Client: A phenylalanine sits on a loop near the start of my target's chain, just ahead of a run of acidic residues. The protein is an IPExxxVDY family member from Ornithobacterium rhinotracheale, and I have an 80-residue helical minibinder for it.

Target: MPISFLDLDEDEEEEFLLYGVVSPNMMDYKFIYHVNLLLSTSFVFQPDLDVYFRGQLAHFGNYYYFDFDSKNDCYFINNISRTTESLMPENSLFQSMEERFYLLERYKRYNFLLKLSGNITKEPSFALSLQKLNFIYETQLLNLTKTEKNLLLI

Starting binder: MREAERLFEELRELLRELMRRGDIDSREVVRFRRIAQRPNEALKRARMHPERVRREDVERLERRYREAIRRLREYLRRLQ

Predicted structure:
């Protein structure tokens, strides 16, 4: 079906909803595996979201799924940056110590973020289905500042 | 699709360079990330549903990436 799913002519700023997700002590690959299995999705690893914080490039893992029937773009984003090696010239004993950043510092309690765009205003059923999974303790729609929204251009 | 992937990686690296320059108005970083957003979404959709991808769609995607790359390189050049 040759449809406009590669439509590049839309110039409107994309509206999206962002949910904070609490799934404690869950590695992102394991979290995604269970979500894909239980909700029959196909979230796939994407190149990291790169953000500069205080002179350092932070990398945030993200996963993407496009639901062709609903035309929704869905992202799971790690709110906590990947561990990177620290370059501490005087502290070789602490080479494993690494700085971590939060993508949304106001929302540190959420270890994952769910970004939804497309027909989200009509049928936000995916977020509701996610909330029913036993390893997800909370999902919450987040209010974002303009700066925070700009951090989520993936 | 191989060319579109290469163009994606080139644009991504140029955006990293823009971010590293540190003393640039963050509005330009946001501007170029917005320009890239639609092409990046199209590429992700094409990866997920390759059976729905037409040759002309890929050609449009490649043109959008080339234009974004051209504009970003010109901007970076002016910042010497």
């Amino acid at each position: 079906m040759p449809i406009s799913f590669l439509d590049l002519d839309e110039d409107e700023e994309e509206e999206f909803l962002l949910y904070g997700v609490v799934s404690p002590n869950m590695m992102d690959y394991k979290f995604i595996y269970h979500v894909n299995l239980l909700l029959s999705t196909s979230f796939v690893f994407q190149p990291d979201l790169d953000v500069y914080f205080r002179g350092q490039l932070a990398h945030f893992g993200n996963y993407y799924y496009f639901d062709f029937d609903s035309k929704n773009d869905c992202y799971f984003i790690n709110n906590i940056s990947r561990t990177t090696e620290s370059l501490m010239p005087e502290n070789s004993l602490f080479q494993s110590m690494e700085e971590r950043f939060y993508l949304l510092e106001r929302y540190k309690r959420y270890n994952f973020l769910l970004k939804l765009s497309g027909n989200i205003t009509k049928e936000p059923s995916f977020a509701l289905s996610l909330q029913k999974l036993n390893f997800i303790y909370e999902t919450q729609l987040l209010n974002l500042t303009k700066t925070e929204k700009n951090l989520l251009l993936i | 699709m191989r060319e579109a992937e290469r163009l994606f990686e080139e644009l991504r690296e140029l955006l990293r360079e823009l971010m590293r320059r540190g003393d640039i108005d963050s509005r330009e970083v946001v501007r170029f990330r917005r320009i890239a957003q639609r092409p990046n979404e199209a590429l992700k959709r094409a990866r997920m549903h390759p059976e729905r991808v037409r040759r002309e769609d890929v050609e449009r995607l490649e043109r959008r990436y080339r234009e974004a790359i051209r504009r970003l390189r010109e901007y970076l050049r002016r910042l010497q």

Consultant: That is the target's Phe5. Every structure we discuss is a model, and each effect on binding comes from a computed assessment of the interface, with no measurement behind it. Swaps are always in the binder, and the contact partners we name belong to the target. Each variant is compared with the best design so far, the parent sequence.

Client: Take R33N/R38H/L61R. Arg33 hydrogen-bonds to the backbone of the target's Leu151 and Leu153 and rests against Leu153. Arg38 bonds to the Glu10 backbone, and Leu61 grazes Leu8.

Consultant: The variant ranks far lower, and no reliable binding arrangement emerges. Shorter side chains may not reach those backbone groups, but the three swaps cannot be judged separately.

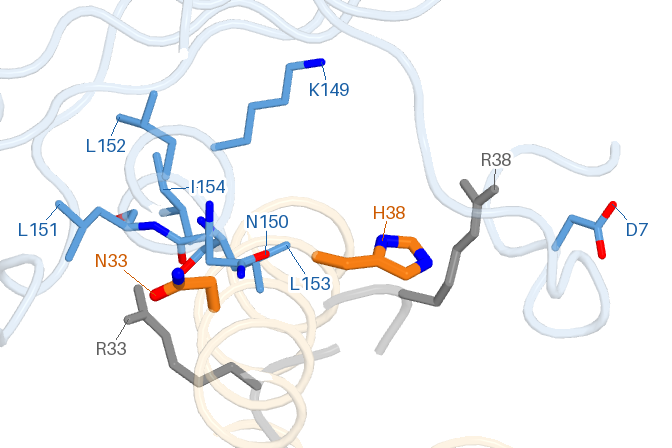
R38H and R33N on the parent's pose near the target's Asp7, Leu151 and Leu153, with old side chains gray, new ones orange and target residues blue. Here and below, any dashes link polar atoms that lie close in one sampled model; the discussion ignores those that don't recur across predictions.

Client: What about F8L? Phe8, in the first helix, lies against the target's Pro47.

Consultant: It ranks far lower, with the binder's placement left uncertain. Aromatic rings stack well on proline, and the smaller leucine probably cannot supply that flat face.

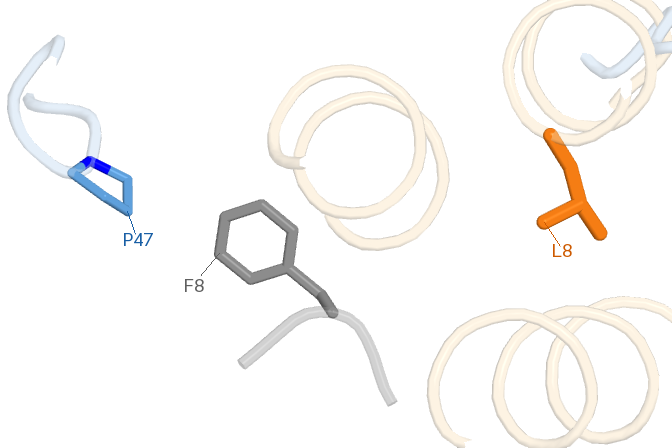
F8L on the parent's pose, beside the target's Pro47.

Client: And R12Y? Arg12 also touches Pro47, bonds to the Asp48 backbone and forms a salt bridge with Asp50.

Consultant: This one ranks lower. Tyr12 hydrogen-bonds to both Asp50 and the Asp48 backbone, but gives up the proline contact and the charge pairing. The binder's Met19 also leaves Tyr52, and its Arg34 loses a bond to Asn150. A neutral hydroxyl seems an incomplete substitute for arginine beside this aspartate.

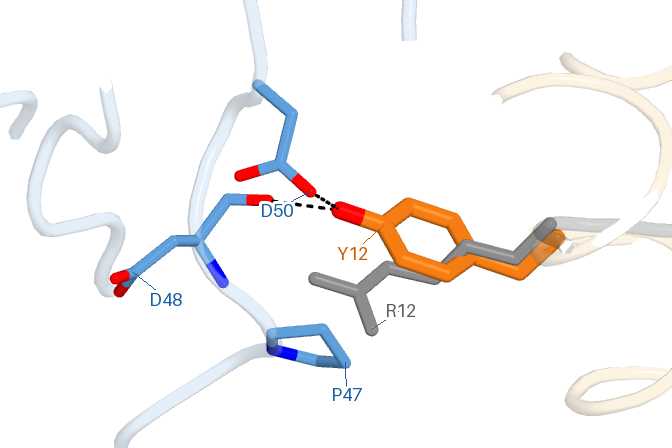
R12Y with the target's Pro47, Asp48 and Asp50.

Client: Further along that helix, Arg20 leans on the target's Tyr52. How does R20M fare?

Consultant: It ranks higher and becomes the parent sequence. Met20 keeps Tyr52 and reaches Leu57 too. The binder's Met19 moves from Tyr52 to Asp50 and Leu57, while its Ala42 picks up Leu8. A flexible, uncharged side chain plausibly suits this hydrophobic patch better than arginine does.

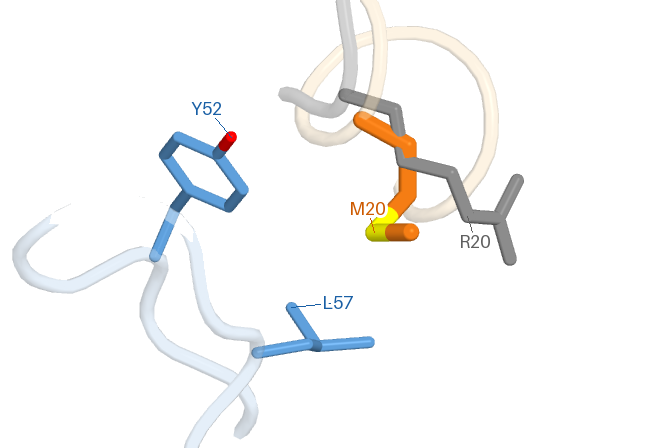
R20M with the target's Tyr52 and Leu57.

Client: Consider R12M/R34V/E41D. Arg12 has its Pro47, Asp48 and Asp50 contacts, Arg34 bonds to Asn150 and touches Leu153, and Glu41 sits near the like-charged Glu14 and Asp73.

Consultant: The ranking falls far lower, and the model cannot settle on a complex. Methionine and valine cannot replace the arginines' polar bonds, and aspartate keeps the negative charge. Any of these could matter.

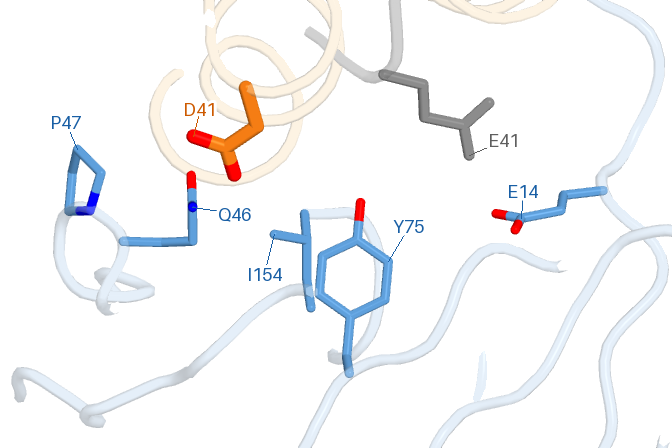
E41D on the parent's pose, near the target's Glu14, Gln46 and Tyr75.

Client: How about P39L/K44F/R64A? Pro39 just brushes Leu8. Lys44 lies against Gln46, Tyr64 and Tyr75, hydrogen-bonding to the last, while Arg64 touches Leu8 and bonds to its backbone.

Consultant: That variant ranks far lower and docks differently. Phe44 now meets the target's Tyr29, Ile32, Tyr33, Phe45 and Tyr63, while Leu39 and Ala64 make no lasting contact. Removing polar anchors and adding a ring may favor another surface, though no single swap can be blamed.

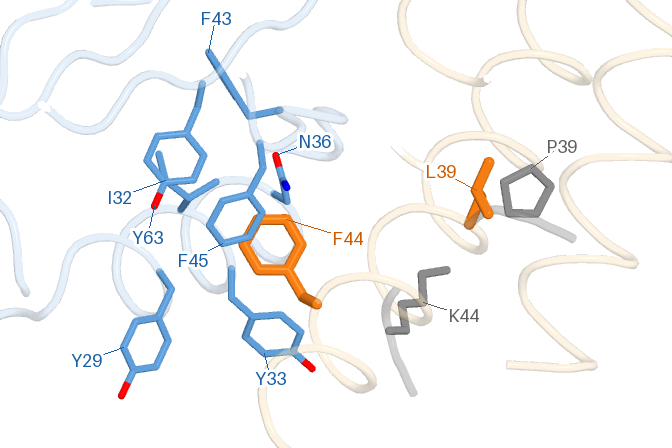
K44F and P39L, with the old binder laid onto the new pose, near the target's Tyr29, Ile32, Tyr33, Phe45 and Tyr63.

Client: Ala46, in the second helix, only skims the target's Phe5 and Leu6. What does A46M do?

Consultant: It ranks far lower. Met46 finds no stable partner and the binder shifts, pulling Arg12 off Pro47 and both Met19 and Met20 off Leu57. There may be room here only for a small side chain.

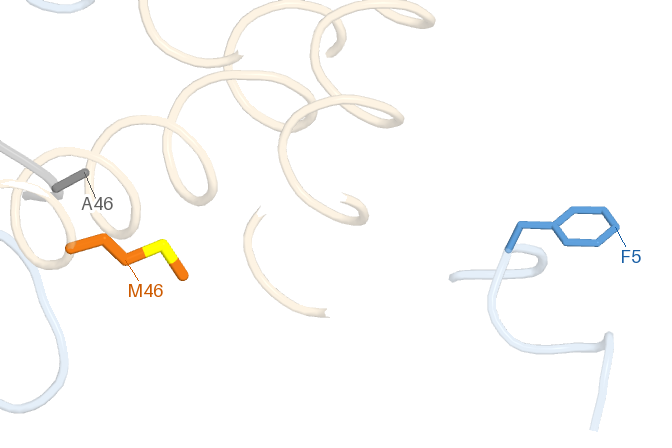
A46M beside the target's Phe5.

Client: And R33W/I35A/R54A? Arg33 bonds to the backbone of Asn150, Leu151 and Leu153. Ile35 has no consistent target contact, and Arg54 grazes Ser4.

Consultant: Far lower is where it ranks, without a trustworthy docked structure. Tryptophan probably cannot reproduce arginine's spread of backbone bonds, but the two alanines may contribute as well.

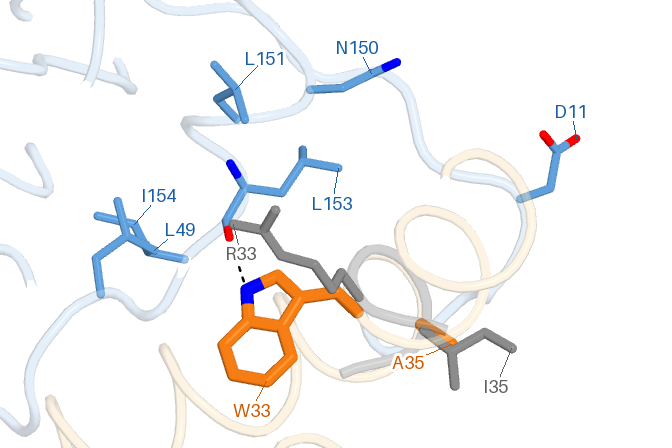
R33W and I35A near the target's Asp11, Asn150, Leu151 and Leu153.

Client: What of I35R alone, at that position with no regular partner?

Consultant: It ranks far lower, and Arg35 finds no regular partner either. The binder's Gln37 gains a bond to the Ile154 backbone, Glu41 gains one to Tyr75, and Pro39 meets Leu8. However, Phe8 leaves Pro47 and both Met19 and Met20 leave Leu57. The cost appears indirect, and the contacts do not show how it arises.

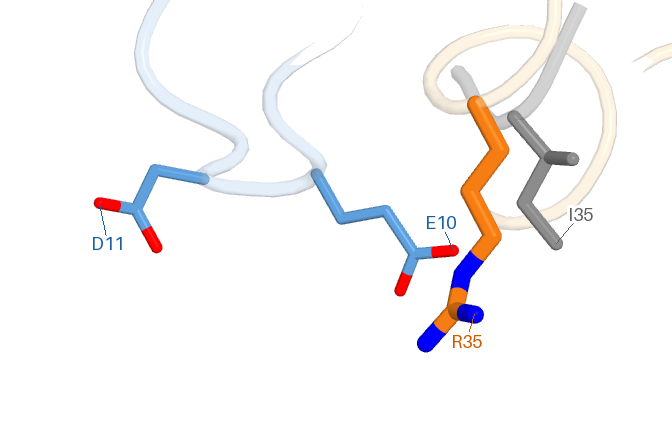
I35R near the target's Glu10 and Asp11.

Client: Arg45 lies against the target's Phe5 and Phe66, bonds to the Phe5 backbone and pairs with Asp73. What happens with R45D?

Consultant: The variant ranks far lower and has no dependable pose. Aspartate is likely too short to cover the rings, and it would face Asp73 with the same charge.

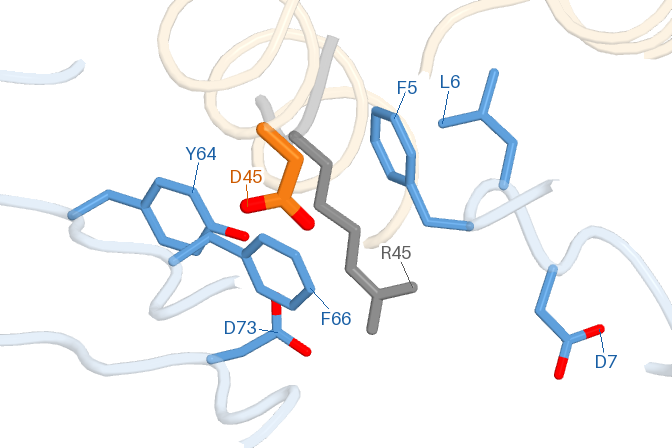
R45D on the parent's pose, near the target's Phe5, Phe66 and Asp73.

Client: And K44E, where the lysine lies among Gln46, Tyr64 and Tyr75 and bonds to Tyr75?

Consultant: Again the ranking is far lower, with no convincing complex. Lysine offers the tyrosines a long carbon chain and a positive tip. Glutamate shortens that chain and brings negative charge to an acidic target, which probably suits the site poorly.

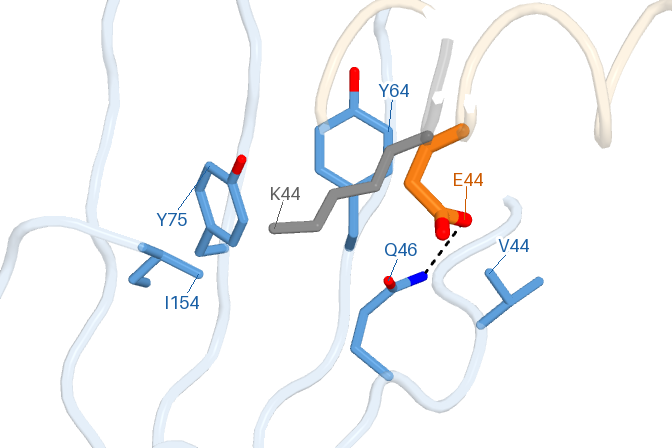
K44E with the target's Gln46, Tyr64 and Tyr75.

Client: Take I35R/M48Q/H49Y. Ile35 has no regular partner, Met48 touches Ser42, Tyr64, Tyr65 and Phe66, and His49, in the following loop, touches Phe66 and Phe68.

Consultant: This variant ranks higher, so all three swaps enter the parent sequence. Gln48 rests on Tyr65 and Phe66, Tyr49 on Phe5 and Phe66, and both hydrogen-bond to the Phe66 backbone. Arg35 still holds nothing. The binder's Gln37 and Glu41 gain bonds to the Ile154 backbone and Tyr75, and Glu41 touches Asp73, while Met19 loses Leu57.

Those Gln37 and Glu41 bonds also appear with I35R alone, so they seem insufficient. Ring packing combined with backbone bonding at positions 48 and 49 is the likelier explanation, although neither swap is tested by itself.

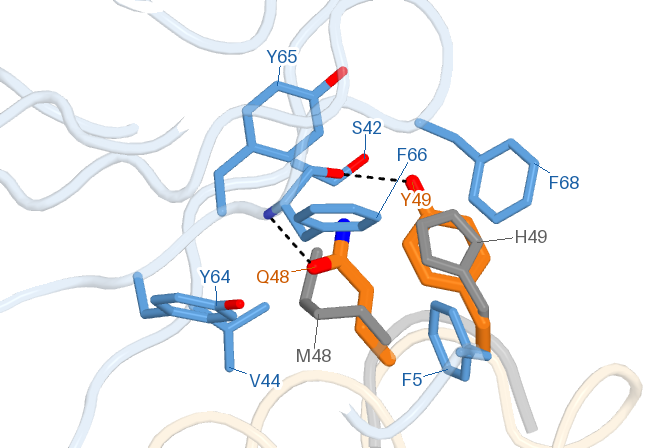
M48Q and H49Y with the target's Phe5, Tyr65, Phe66 and Phe68.

Client: What about V30L/K44T/V58F? Val30 touches Asn150, Lys44 keeps its place at Gln46, Tyr64 and Tyr75, and Val58 brushes Leu6.

Consultant: It ranks far lower. Leu30 still touches Asn150, and Phe58 has no lasting partner. Thr44 retains Gln46 and Tyr64 but misses Tyr75, and the new Gln37 and Glu41 contacts disappear. Threonine's short reach is a plausible cause, with the other swaps as possible contributors.

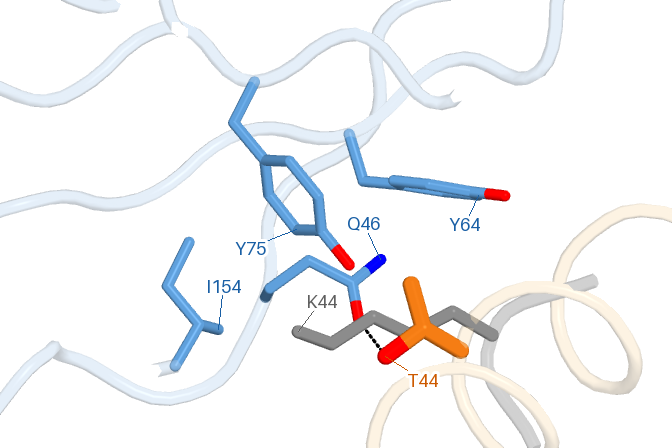
K44T with the target's Gln46, Tyr64 and Tyr75.

Client: Val53, in the loop before the third helix, sits against the target's Phe5. How does V53A compare?

Consultant: It ranks far lower. Ala53 loses Phe5 and the binder shifts, taking Phe8 off Pro47 and breaking the backbone bonds from Arg33 to Asn150 and Gln37 to Ile154. Valine's branched side chain seems to help seat the whole binder.

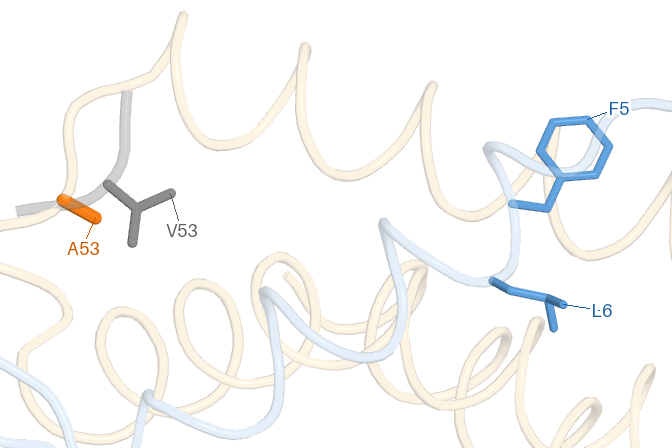
V53A with the target's Phe5 and Leu6.

Client: And D23P? Asp23 lies in the loop after the first helix, with no persistent target contact.

Consultant: The variant ranks far lower. Pro23 makes no lasting contact either, yet the pose moves. Met19 gains Val51 and Gln48 bonds to the Ser42 backbone, but the same Arg33 and Gln37 bonds break. Proline restricts the backbone and may distort the turn between the helices.

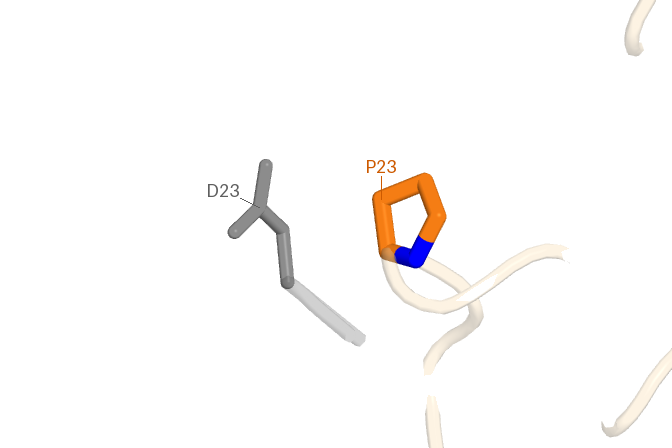
D23P, with no target residue near enough to be drawn.

Client: Consider R38M/N40D/Q48L. Arg38 now forms a salt bridge with Asp7, Asn40 skims Ile154, and Gln48 touches Tyr65 and Phe66, bonding to the Phe66 backbone.

Consultant: It ranks far lower, and how it would dock is unclear. The swaps remove a charge pair, add an acid and take away a hydrogen-bonding amide. Their separate effects are unknown.

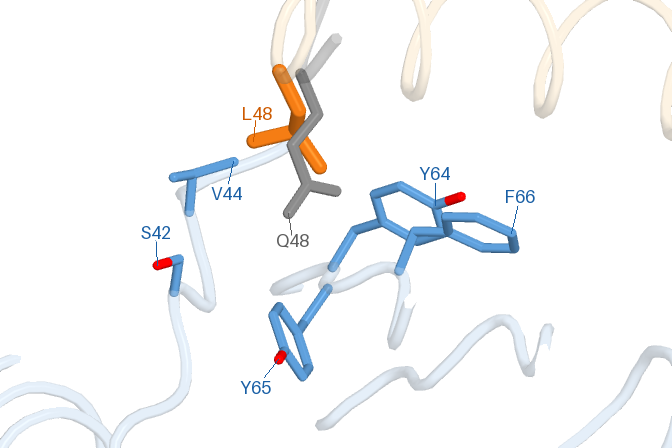
Q48L near the target's Tyr64, Tyr65 and Phe66.

Client: Asp57, in the third helix, rests against the target's Leu6. What does D57W give?

Consultant: A far lower ranking, and no credible pose. Tryptophan might seem a natural partner for leucine, but its bulk may crowd the target's loop.

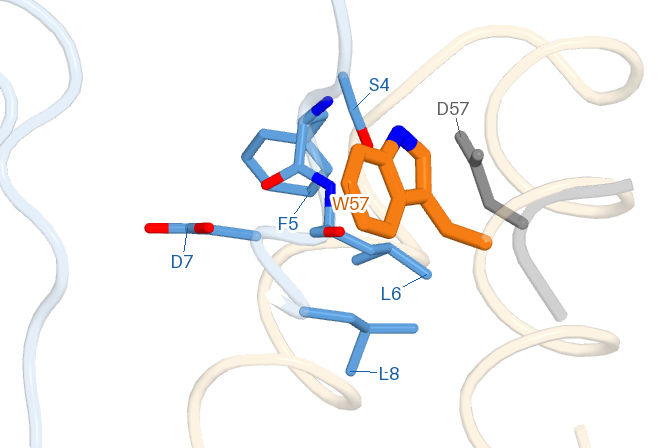
D57W on the parent's pose, beside the target's loop from Ser4 to Leu8.

Client: And M19R? Met19 currently lies against the target's Asp50.

Consultant: It ranks lower. Arg19 settles on Tyr52 and forms no salt bridge with Asp50, while the binder's Arg64 stops packing against Leu8. Asp50 already pairs with the binder's Arg12 and Arg16, so further positive charge may have little to offer.

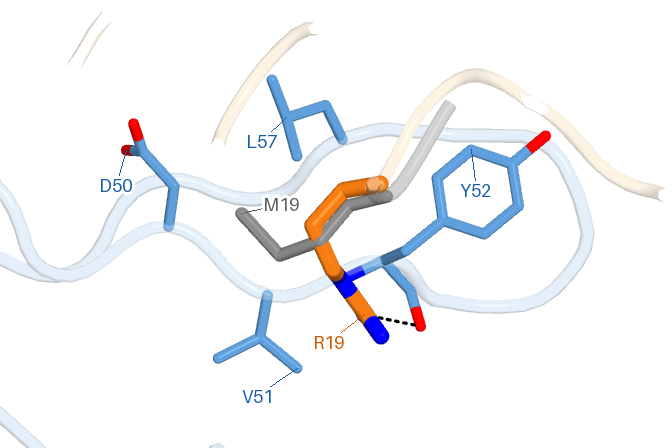
M19R with the target's Asp50, Val51, Tyr52 and Leu57.

Client: Which design comes out best overall?

Consultant: The one carrying R20M/I35R/M48Q/H49Y. It ranks far higher than the starting binder, and its interface is predicted with confidence.

Final binder: MREAERLFEELRELLRELMMRGDIDSREVVRFRRRAQRPNEALKRARQYPERVRREDVERLERRYREAIRRLREYLRRLQ

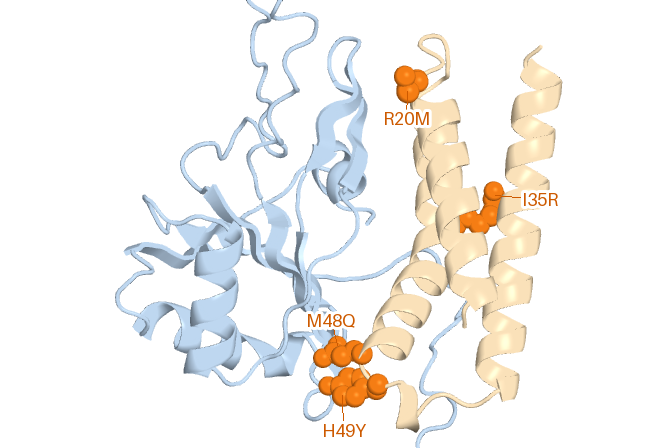
The final complex, with the target pale blue, the binder pale orange and side chains that differ from the start as orange spheres.

Client: So what does this target want from a binder?

Consultant: The predictions favor close packing around its Phe5 and Phe66, supplied by the binder's Arg45, Tyr49 and Val53, with Gln48 and Tyr49 bonding to the Phe66 backbone. They favor long, positive side chains at binder position 12 for Asp50, position 44 for Tyr75 and position 45 for Asp73. On the first helix, they prefer an aromatic ring at position 8 against Pro47 and methionine at position 20 by Tyr52. Arg33 also looks useful for holding the backbone near the target's C-terminus, though it is only ever swapped alongside other residues.

They disfavor acids at binder positions 44 and 45, bulk at 46 and 57, a smaller side chain at 53, arginine at 19 and proline at 23. Even positions that do not touch the target deserve care, since Arg35 ranks far lower alone yet belongs to the best combination.